Scientist: The target is DNA topoisomerase IV from Flavobacteriaceae: MNKIFIAITCFLILSCSGQKSCVDFRNGRFSLTSEVGTSFIERKENEQIETADGINYYADVEWINDCTYLLKNHRNHDKLIDKEEIGHIYKVEILQIFKDSIKIRTTANYTDFVVESTLQILE

The starting minibinder is: SVVESAKAVKALKEILEKVKEVEEKLKESGGGDDDDDDELEEELEKLRNKIEFFKNVNPAVYRRVVQ

Backbone model:
Amino acid sequence: MNKIFIAITCFLILSCSGQKSCVDFRNGRFSLTSEVGTSFIERKENEQIETADGINYYADVEWINDCTYLLKNHRNHDKLIDKEEIGHIYKVEILQIFKDSIKIRTTANYTDFVVESTLQILE
Amino acid sequence: SVVESAKAVKALKEILEKVKEVEEKLKESGGGDDDDDDELEEELEKLRNKIEFFKNVNPAVYRRVVQ
Repeated sequence: MNKIFIAITCFLILSCSGQKSCVDFRNGRFSLTSEVGTSFIERKENEQIETADGINYYADVEWINDCTYLLKNHRNHDKLIDKEEIGHIYKVEILQIFKDSIKIRTTANYTDFVVESTLQILE
Repeated sequence: SVVESAKAVKALKEILEKVKEVEEKLKESGGGDDDDDDELEEELEKLRNKIEFFKNVNPAVYRRVVQ
């Protein structure tokens, strides 16, 4: 009997699971790393909290399609909306999904600036 | 143009330096009402909007560079 043949057969069956899609990221925890540090993002369906240097930044979340959400009403840790943020809408598009990260593109309705970021997926 | 977040510190520093340059040119013109001053003021508004964008999209970078 050849034990090598049986082991090879079992190994091939296990490789087909675990793909993620954009809707899997409606809720989750992420990190964003730059040369000056790492910030942490917790997103629940209707709210996002980003923590940088121990300061919390809150925003409302609205998903407009499977891969695109809006951030609105940015608030500081006192949950007071900055007057300059009234009417500002940030659009975030998931461009690519990797095993341990997602690539996003962020734009806003008041500037032509565009930022692309890689968020690491946290457990 | 598109800025990768891994280069956000450099991008924001360049925007801040440009703000200083535009503000200096506006001071040198003595507050005249010519078309060059209007163009500088429009550029300054666009630069300040980019800084506001960074403040809300990448607050860690904003705090370390602007603060």

Where do they meet?

Colleague: The binder's short strand pairs with the target's Val114 and Glu116, its second helix lies against Tyr90, Tyr110 and Phe113, and its third reaches Val36 and Asp53. Structures and outcomes are all model predictions, with nothing measured.

Scientist: I'll name binder residues first, then their target partners. What about V2R, V3T, V9K and F53L? Val2 and Val3 line the paired strand, Val9 touches Glu35 and Val36, and Phe53 nestles among Tyr90, Ala108, Phe113 and Val115.

Colleague: A large predicted loss, with no reliable placement on the target. Leucine may underfill the ring's pocket, though any of these edits could contribute.

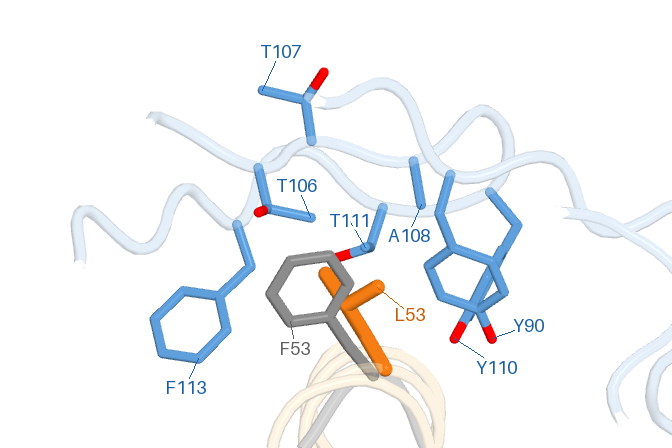
F53L overlaid on the earlier pose near Tyr90 and Phe113, with the old side chain gray, the new orange and target residues blue. The close-ups each come from a single predicted structure, whose polar contacts are dashed; a bond that most other predictions lack is treated as absent in the text.

Scientist: And F53L, F54V, A60E and R63K? Phe53 fills that pocket, Phe54 contacts Phe113, Ala60 grazes Val36, and Arg63 pairs with Asp53.

Colleague: This variant is computed to be strongly unfavorable and finds no settled position. Removing both rings plausibly strips nonpolar cover from the target's Phe113.

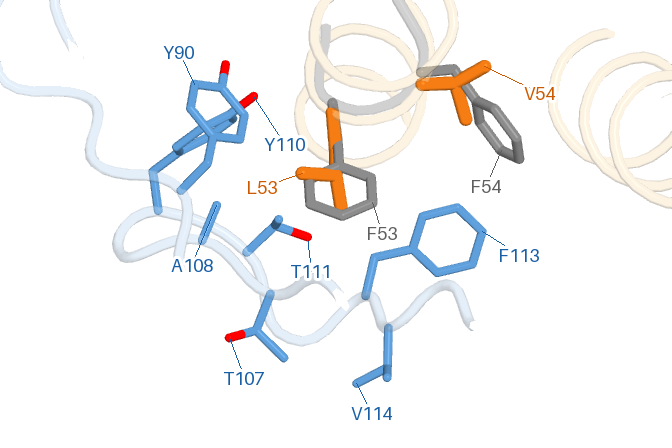
F53L and F54V overlaid near the target's Tyr90 and Phe113.

Scientist: What of E4D, S5M, K50R and F53L? Glu4 sits near like-charged Glu116, Ser5 bonds to its backbone, and Lys50 and Phe53 touch Phe113.

Colleague: It is predicted to be highly deleterious, its docking uncertain. Two edits preserve charge, and the recurring F53L is the leading suspect.

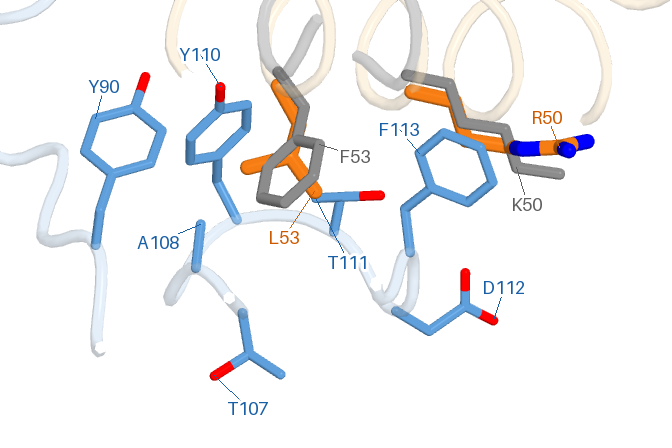
F53L and K50R overlaid near the target's Tyr110 and Phe113.

Scientist: Take E52D, F54P, V57L and N58F. Glu52 touches Tyr110, Phe54 Phe113, and Val57 Tyr90 and Thr106; Asn58 brushes Leu32.

Colleague: The predicted loss is large. Binder Phe58 reaches Leu32 and Val115, but Ile15, Lys50 and position 54 all leave the target's Phe113. Proline, lacking a backbone NH, probably distorts the helix.

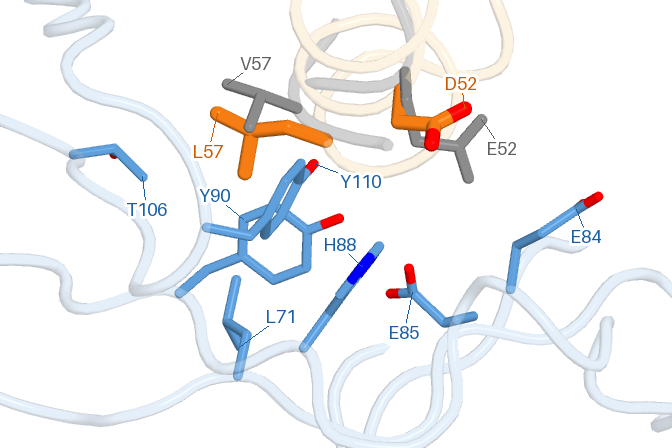
E52D and V57L beside the target's Tyr90 and Tyr110.

Scientist: How about V9T, V57L, A60V and R64F? Val9 meets Glu35 and Val36, Val57 meets Tyr90, Ala60 skims Val36, and Arg64 bonds to Asp53 and Val36's backbone.

Colleague: Computed to be very unfavorable. Val60 adds contact, but Thr9 loosens, Leu57 leaves Tyr90, and Phe64 cannot make arginine's polar bonds. Those losses probably dominate.

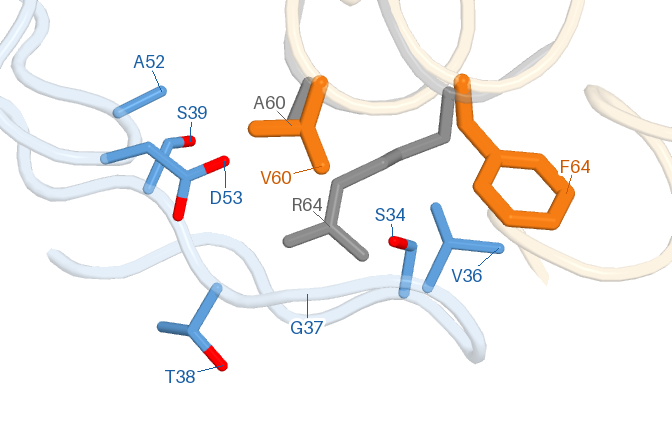
A60V and R64F beside the target's Val36 and Asp53.

Scientist: Then V3W, F53M, A60G and R63Y? Val3 and Phe53 touch Phe113, Ala60 lies near Ala52, and Arg63 pairs with Asp53.

Colleague: A large predicted loss, without a dependable pose. Flexible methionine may substitute poorly for a flat ring, and tyrosine cannot form the salt bridge.

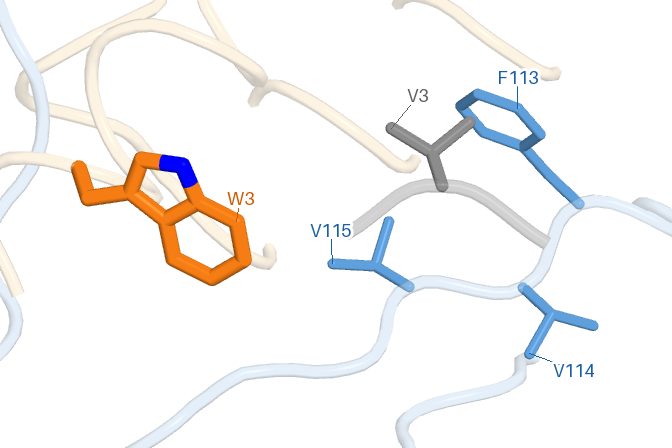
V3W overlaid near the target's Phe113, Val114 and Val115.

Scientist: Consider E52M, F54Y, K55D and V57M. The originals contact Tyr110, Phe113, Asp82 and Tyr90, respectively.

Colleague: That is predicted to be strongly deleterious, and no clear arrangement emerges. K55D may turn attraction to the target's Asp82 into repulsion.

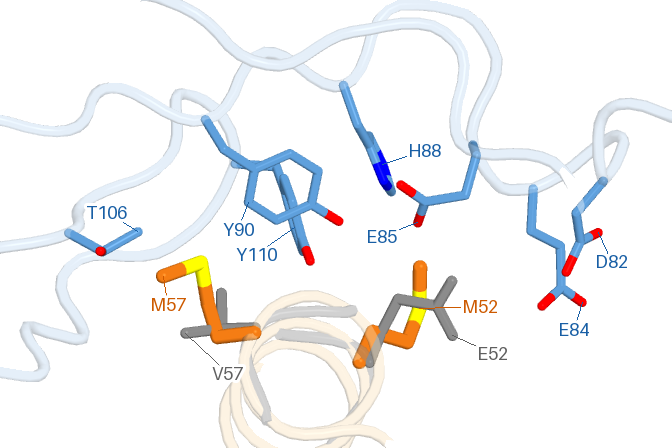
E52M and V57M overlaid near the target's Tyr90 and Tyr110.

Scientist: And S1Q, V2T, K50Q and N58L? Ser1 grazes Phe113 and Val114, Val2 touches Val114 and Glu116, Lys50 touches Phe113, and Asn58 brushes Leu32.

Colleague: A predicted gain, and this becomes the running best. Gln1 rests on Phe113 and bonds backbone to backbone with Val114, while Leu58 reaches Val115. Thr2 and Gln50 keep their partners, though Val9 loses Val36. Longer strand pairing and added nonpolar contact may share the credit.

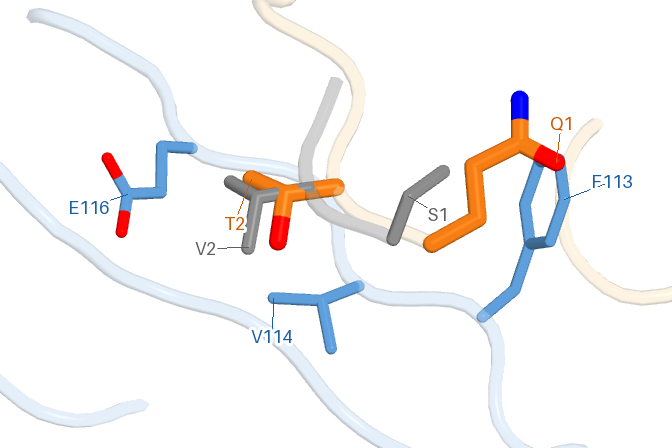
V2T and S1Q beside the target's Phe113, Val114 and Glu116.

Scientist: From there, K7V, Q50M, F53Q and R64S? Lys7 skims Glu35, Gln50 touches Phe113, Phe53 fills its pocket, and Arg64 holds Val36 and Asp53.

Colleague: It is computed to be highly unfavorable, with no trustworthy placement. Polar glutamine likely suits the largely nonpolar pocket poorly.

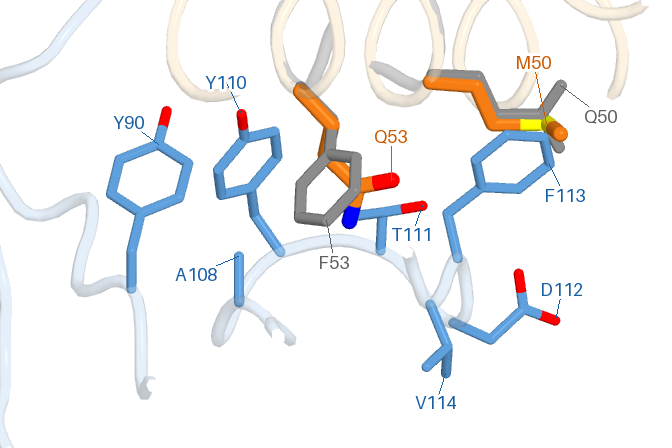
F53Q and Q50M overlaid near the target's Tyr90 and Phe113.

Scientist: What about K7N, V9A, F54I and A60K? Lys7 grazes Glu35, Val9 rests against it, Phe54 touches Phe113, and Ala60 brushes Val36 and Ala52.

Colleague: These are predicted to be beneficial and all carry into the running best. Lys60 lies along the target's Val36 to Ser39, bonding to Thr38's backbone and pairing with Asp53. Ile54 keeps Phe113, and binder Ala6, Ala8 and Ala9 hydrogen-bond to Glu35 through their backbones. Smaller Ala9 may let that loop approach, though no edit is isolated.

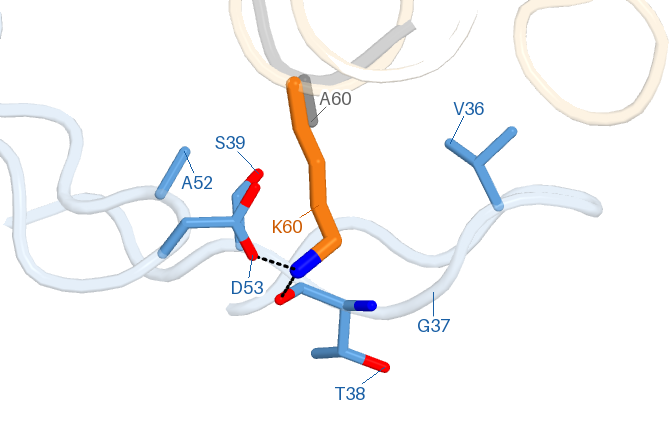
A60K beside the target's Val36, Thr38 and Asp53.

Scientist: Next, Q1L, S5Q, F53I and P59F? Gln1 and Phe53 touch Phe113, Ser5 bonds to Glu116 and Ser117, and Pro59 meets Glu50 and Tyr57.

Colleague: A large predicted loss, leaving the pose unresolved. Branched isoleucine may fit the ring's space badly, and Ser5's hydroxyl is gone too.

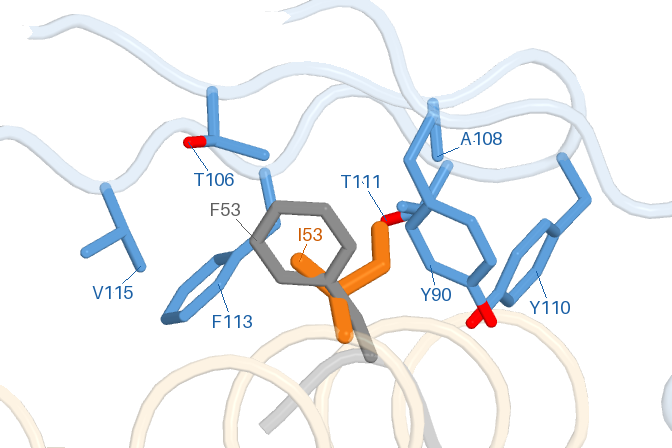
F53I overlaid near the target's Tyr90, Phe113 and Val115.

Scientist: And S5R, I54Y, P59I and R64T? The originals contact Ser117, Phe113, Tyr57 and Asp53, respectively.

Colleague: Predicted to be severely deleterious, again without convincing docking. Larger side chains may crowd the interface, and threonine forfeits the salt bridge.

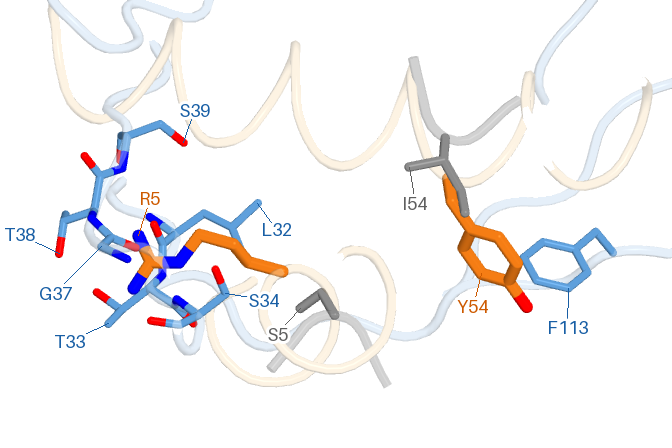
S5R and I54Y overlaid near the target's Ser34 and Phe113.

Scientist: How do V3G, A8V, R63H and R64A fare? Val3 pairs with the target strand, Ala8 bonds to Glu35, and both arginines pair with Asp53.

Colleague: They are computed to be unfavorable. His63 bonds to the target's Tyr57, but both arginine salt bridges vanish, and Gly3 and Val8 lose steady contact. Gln1 and Thr2 also leave Val114, suggesting that flexible glycine frays the strand.

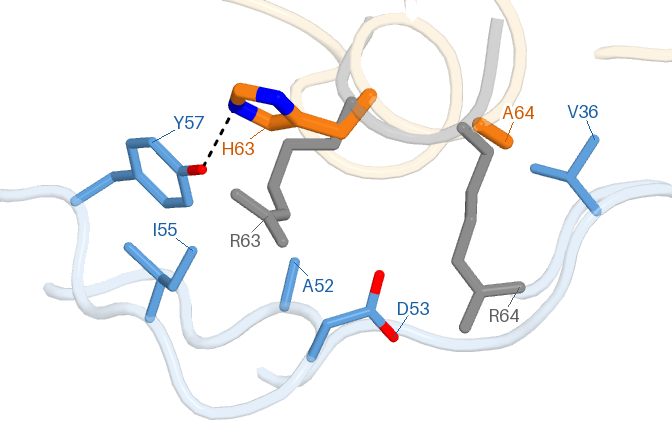
R63H and R64A beside the target's Asp53 and Tyr57.

Scientist: What of T2I, E4Y, A9L and F53Y? Thr2 and Glu4 neighbor Glu116, Ala9 meets Glu35, and Phe53 occupies the pocket.

Colleague: The predicted loss is large, with no credible pose. Tyrosine keeps the ring, but its hydroxyl may not fit; Leu9 could also crowd the target loop.

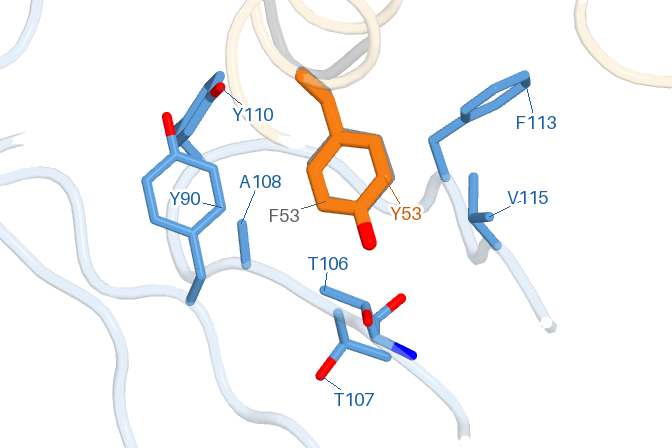
F53Y overlaid near the target's Tyr90, Thr106 and Val115.

Scientist: Then Q1S, E52M, N56H and K60L? Gln1 touches Phe113, Glu52 sits near like-charged Glu85, Asn56 bonds to Tyr90, and Lys60 pairs with Asp53.

Colleague: This variant is predicted to be neutral, so the running best stays. Met52 touches Glu84, His56 bonds to Glu85, and Leu60 still covers Gly37 to Ser39. Relieved repulsion may offset the salt bridges lost at binder positions 55 and 60.

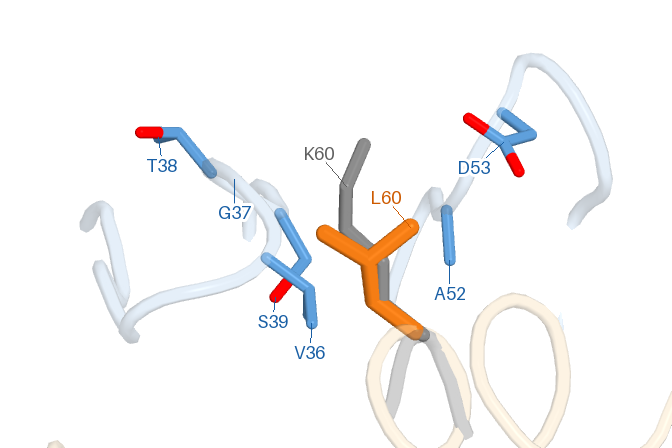
K60L beside the target's Thr38, Ser39 and Asp53.

Scientist: And Q1L, F53L, P59S and R64S? Gln1 and Phe53 contact Phe113, Pro59 Tyr57, and Arg64 Asp53.

Colleague: Computed to be strongly unfavorable, with its position undetermined. Losing both the ring and a salt bridge plausibly explains it.

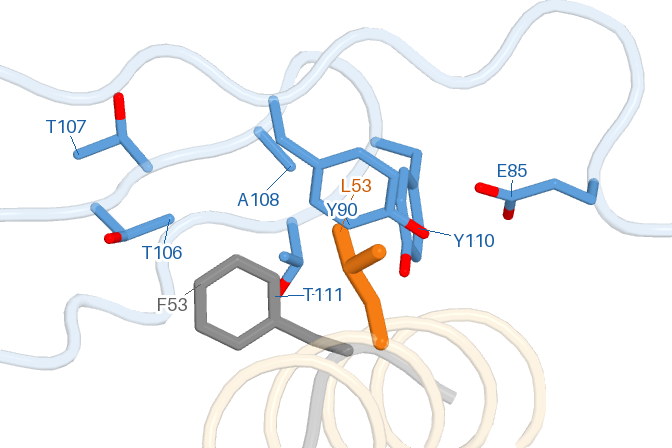
F53L overlaid near the target's Tyr90, Ala108 and Tyr110.

Scientist: Which design comes out best?

Colleague: The one carrying S1Q, V2T, K7N, V9A, K50Q, F54I, N58L and A60K, a predicted gain over the start with a confidently modelled interface: QTVESANAAKALKEILEKVKEVEEKLKESGGGDDDDDDELEEELEKLRNQIEFIKNVLPKVYRRVVQ

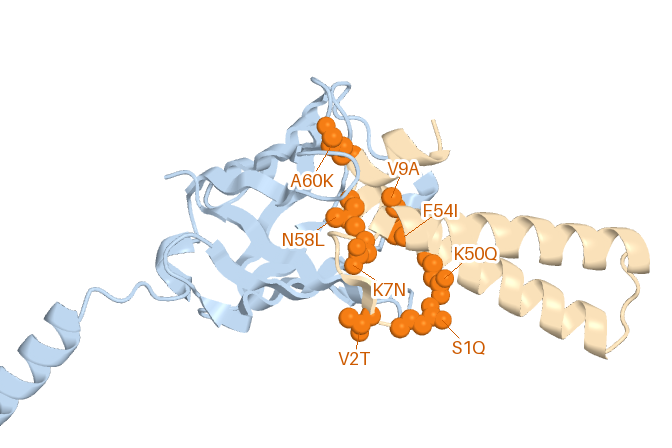
The final complex, with the target pale blue, the binder pale orange and changed side chains as orange spheres.

Scientist: So what does this target want?

Colleague: The predictions favor phenylalanine at binder position 53: every replacement comes with a large loss, though always alongside other edits. Around it they favor nonpolar Ile54, Val57 and Leu58 against the target's Phe113, Tyr90 and Val115. They also favor a paired strand with Val3, small residues at 5, 8 and 9, Lys55 facing the target's Asp82, and Arg63 and Arg64 facing its Asp53. Lysine suits position 60, though leucine appears tolerable. They argue against glycine in the strand, proline or tyrosine at 54, an acid at 55, and removing those arginines.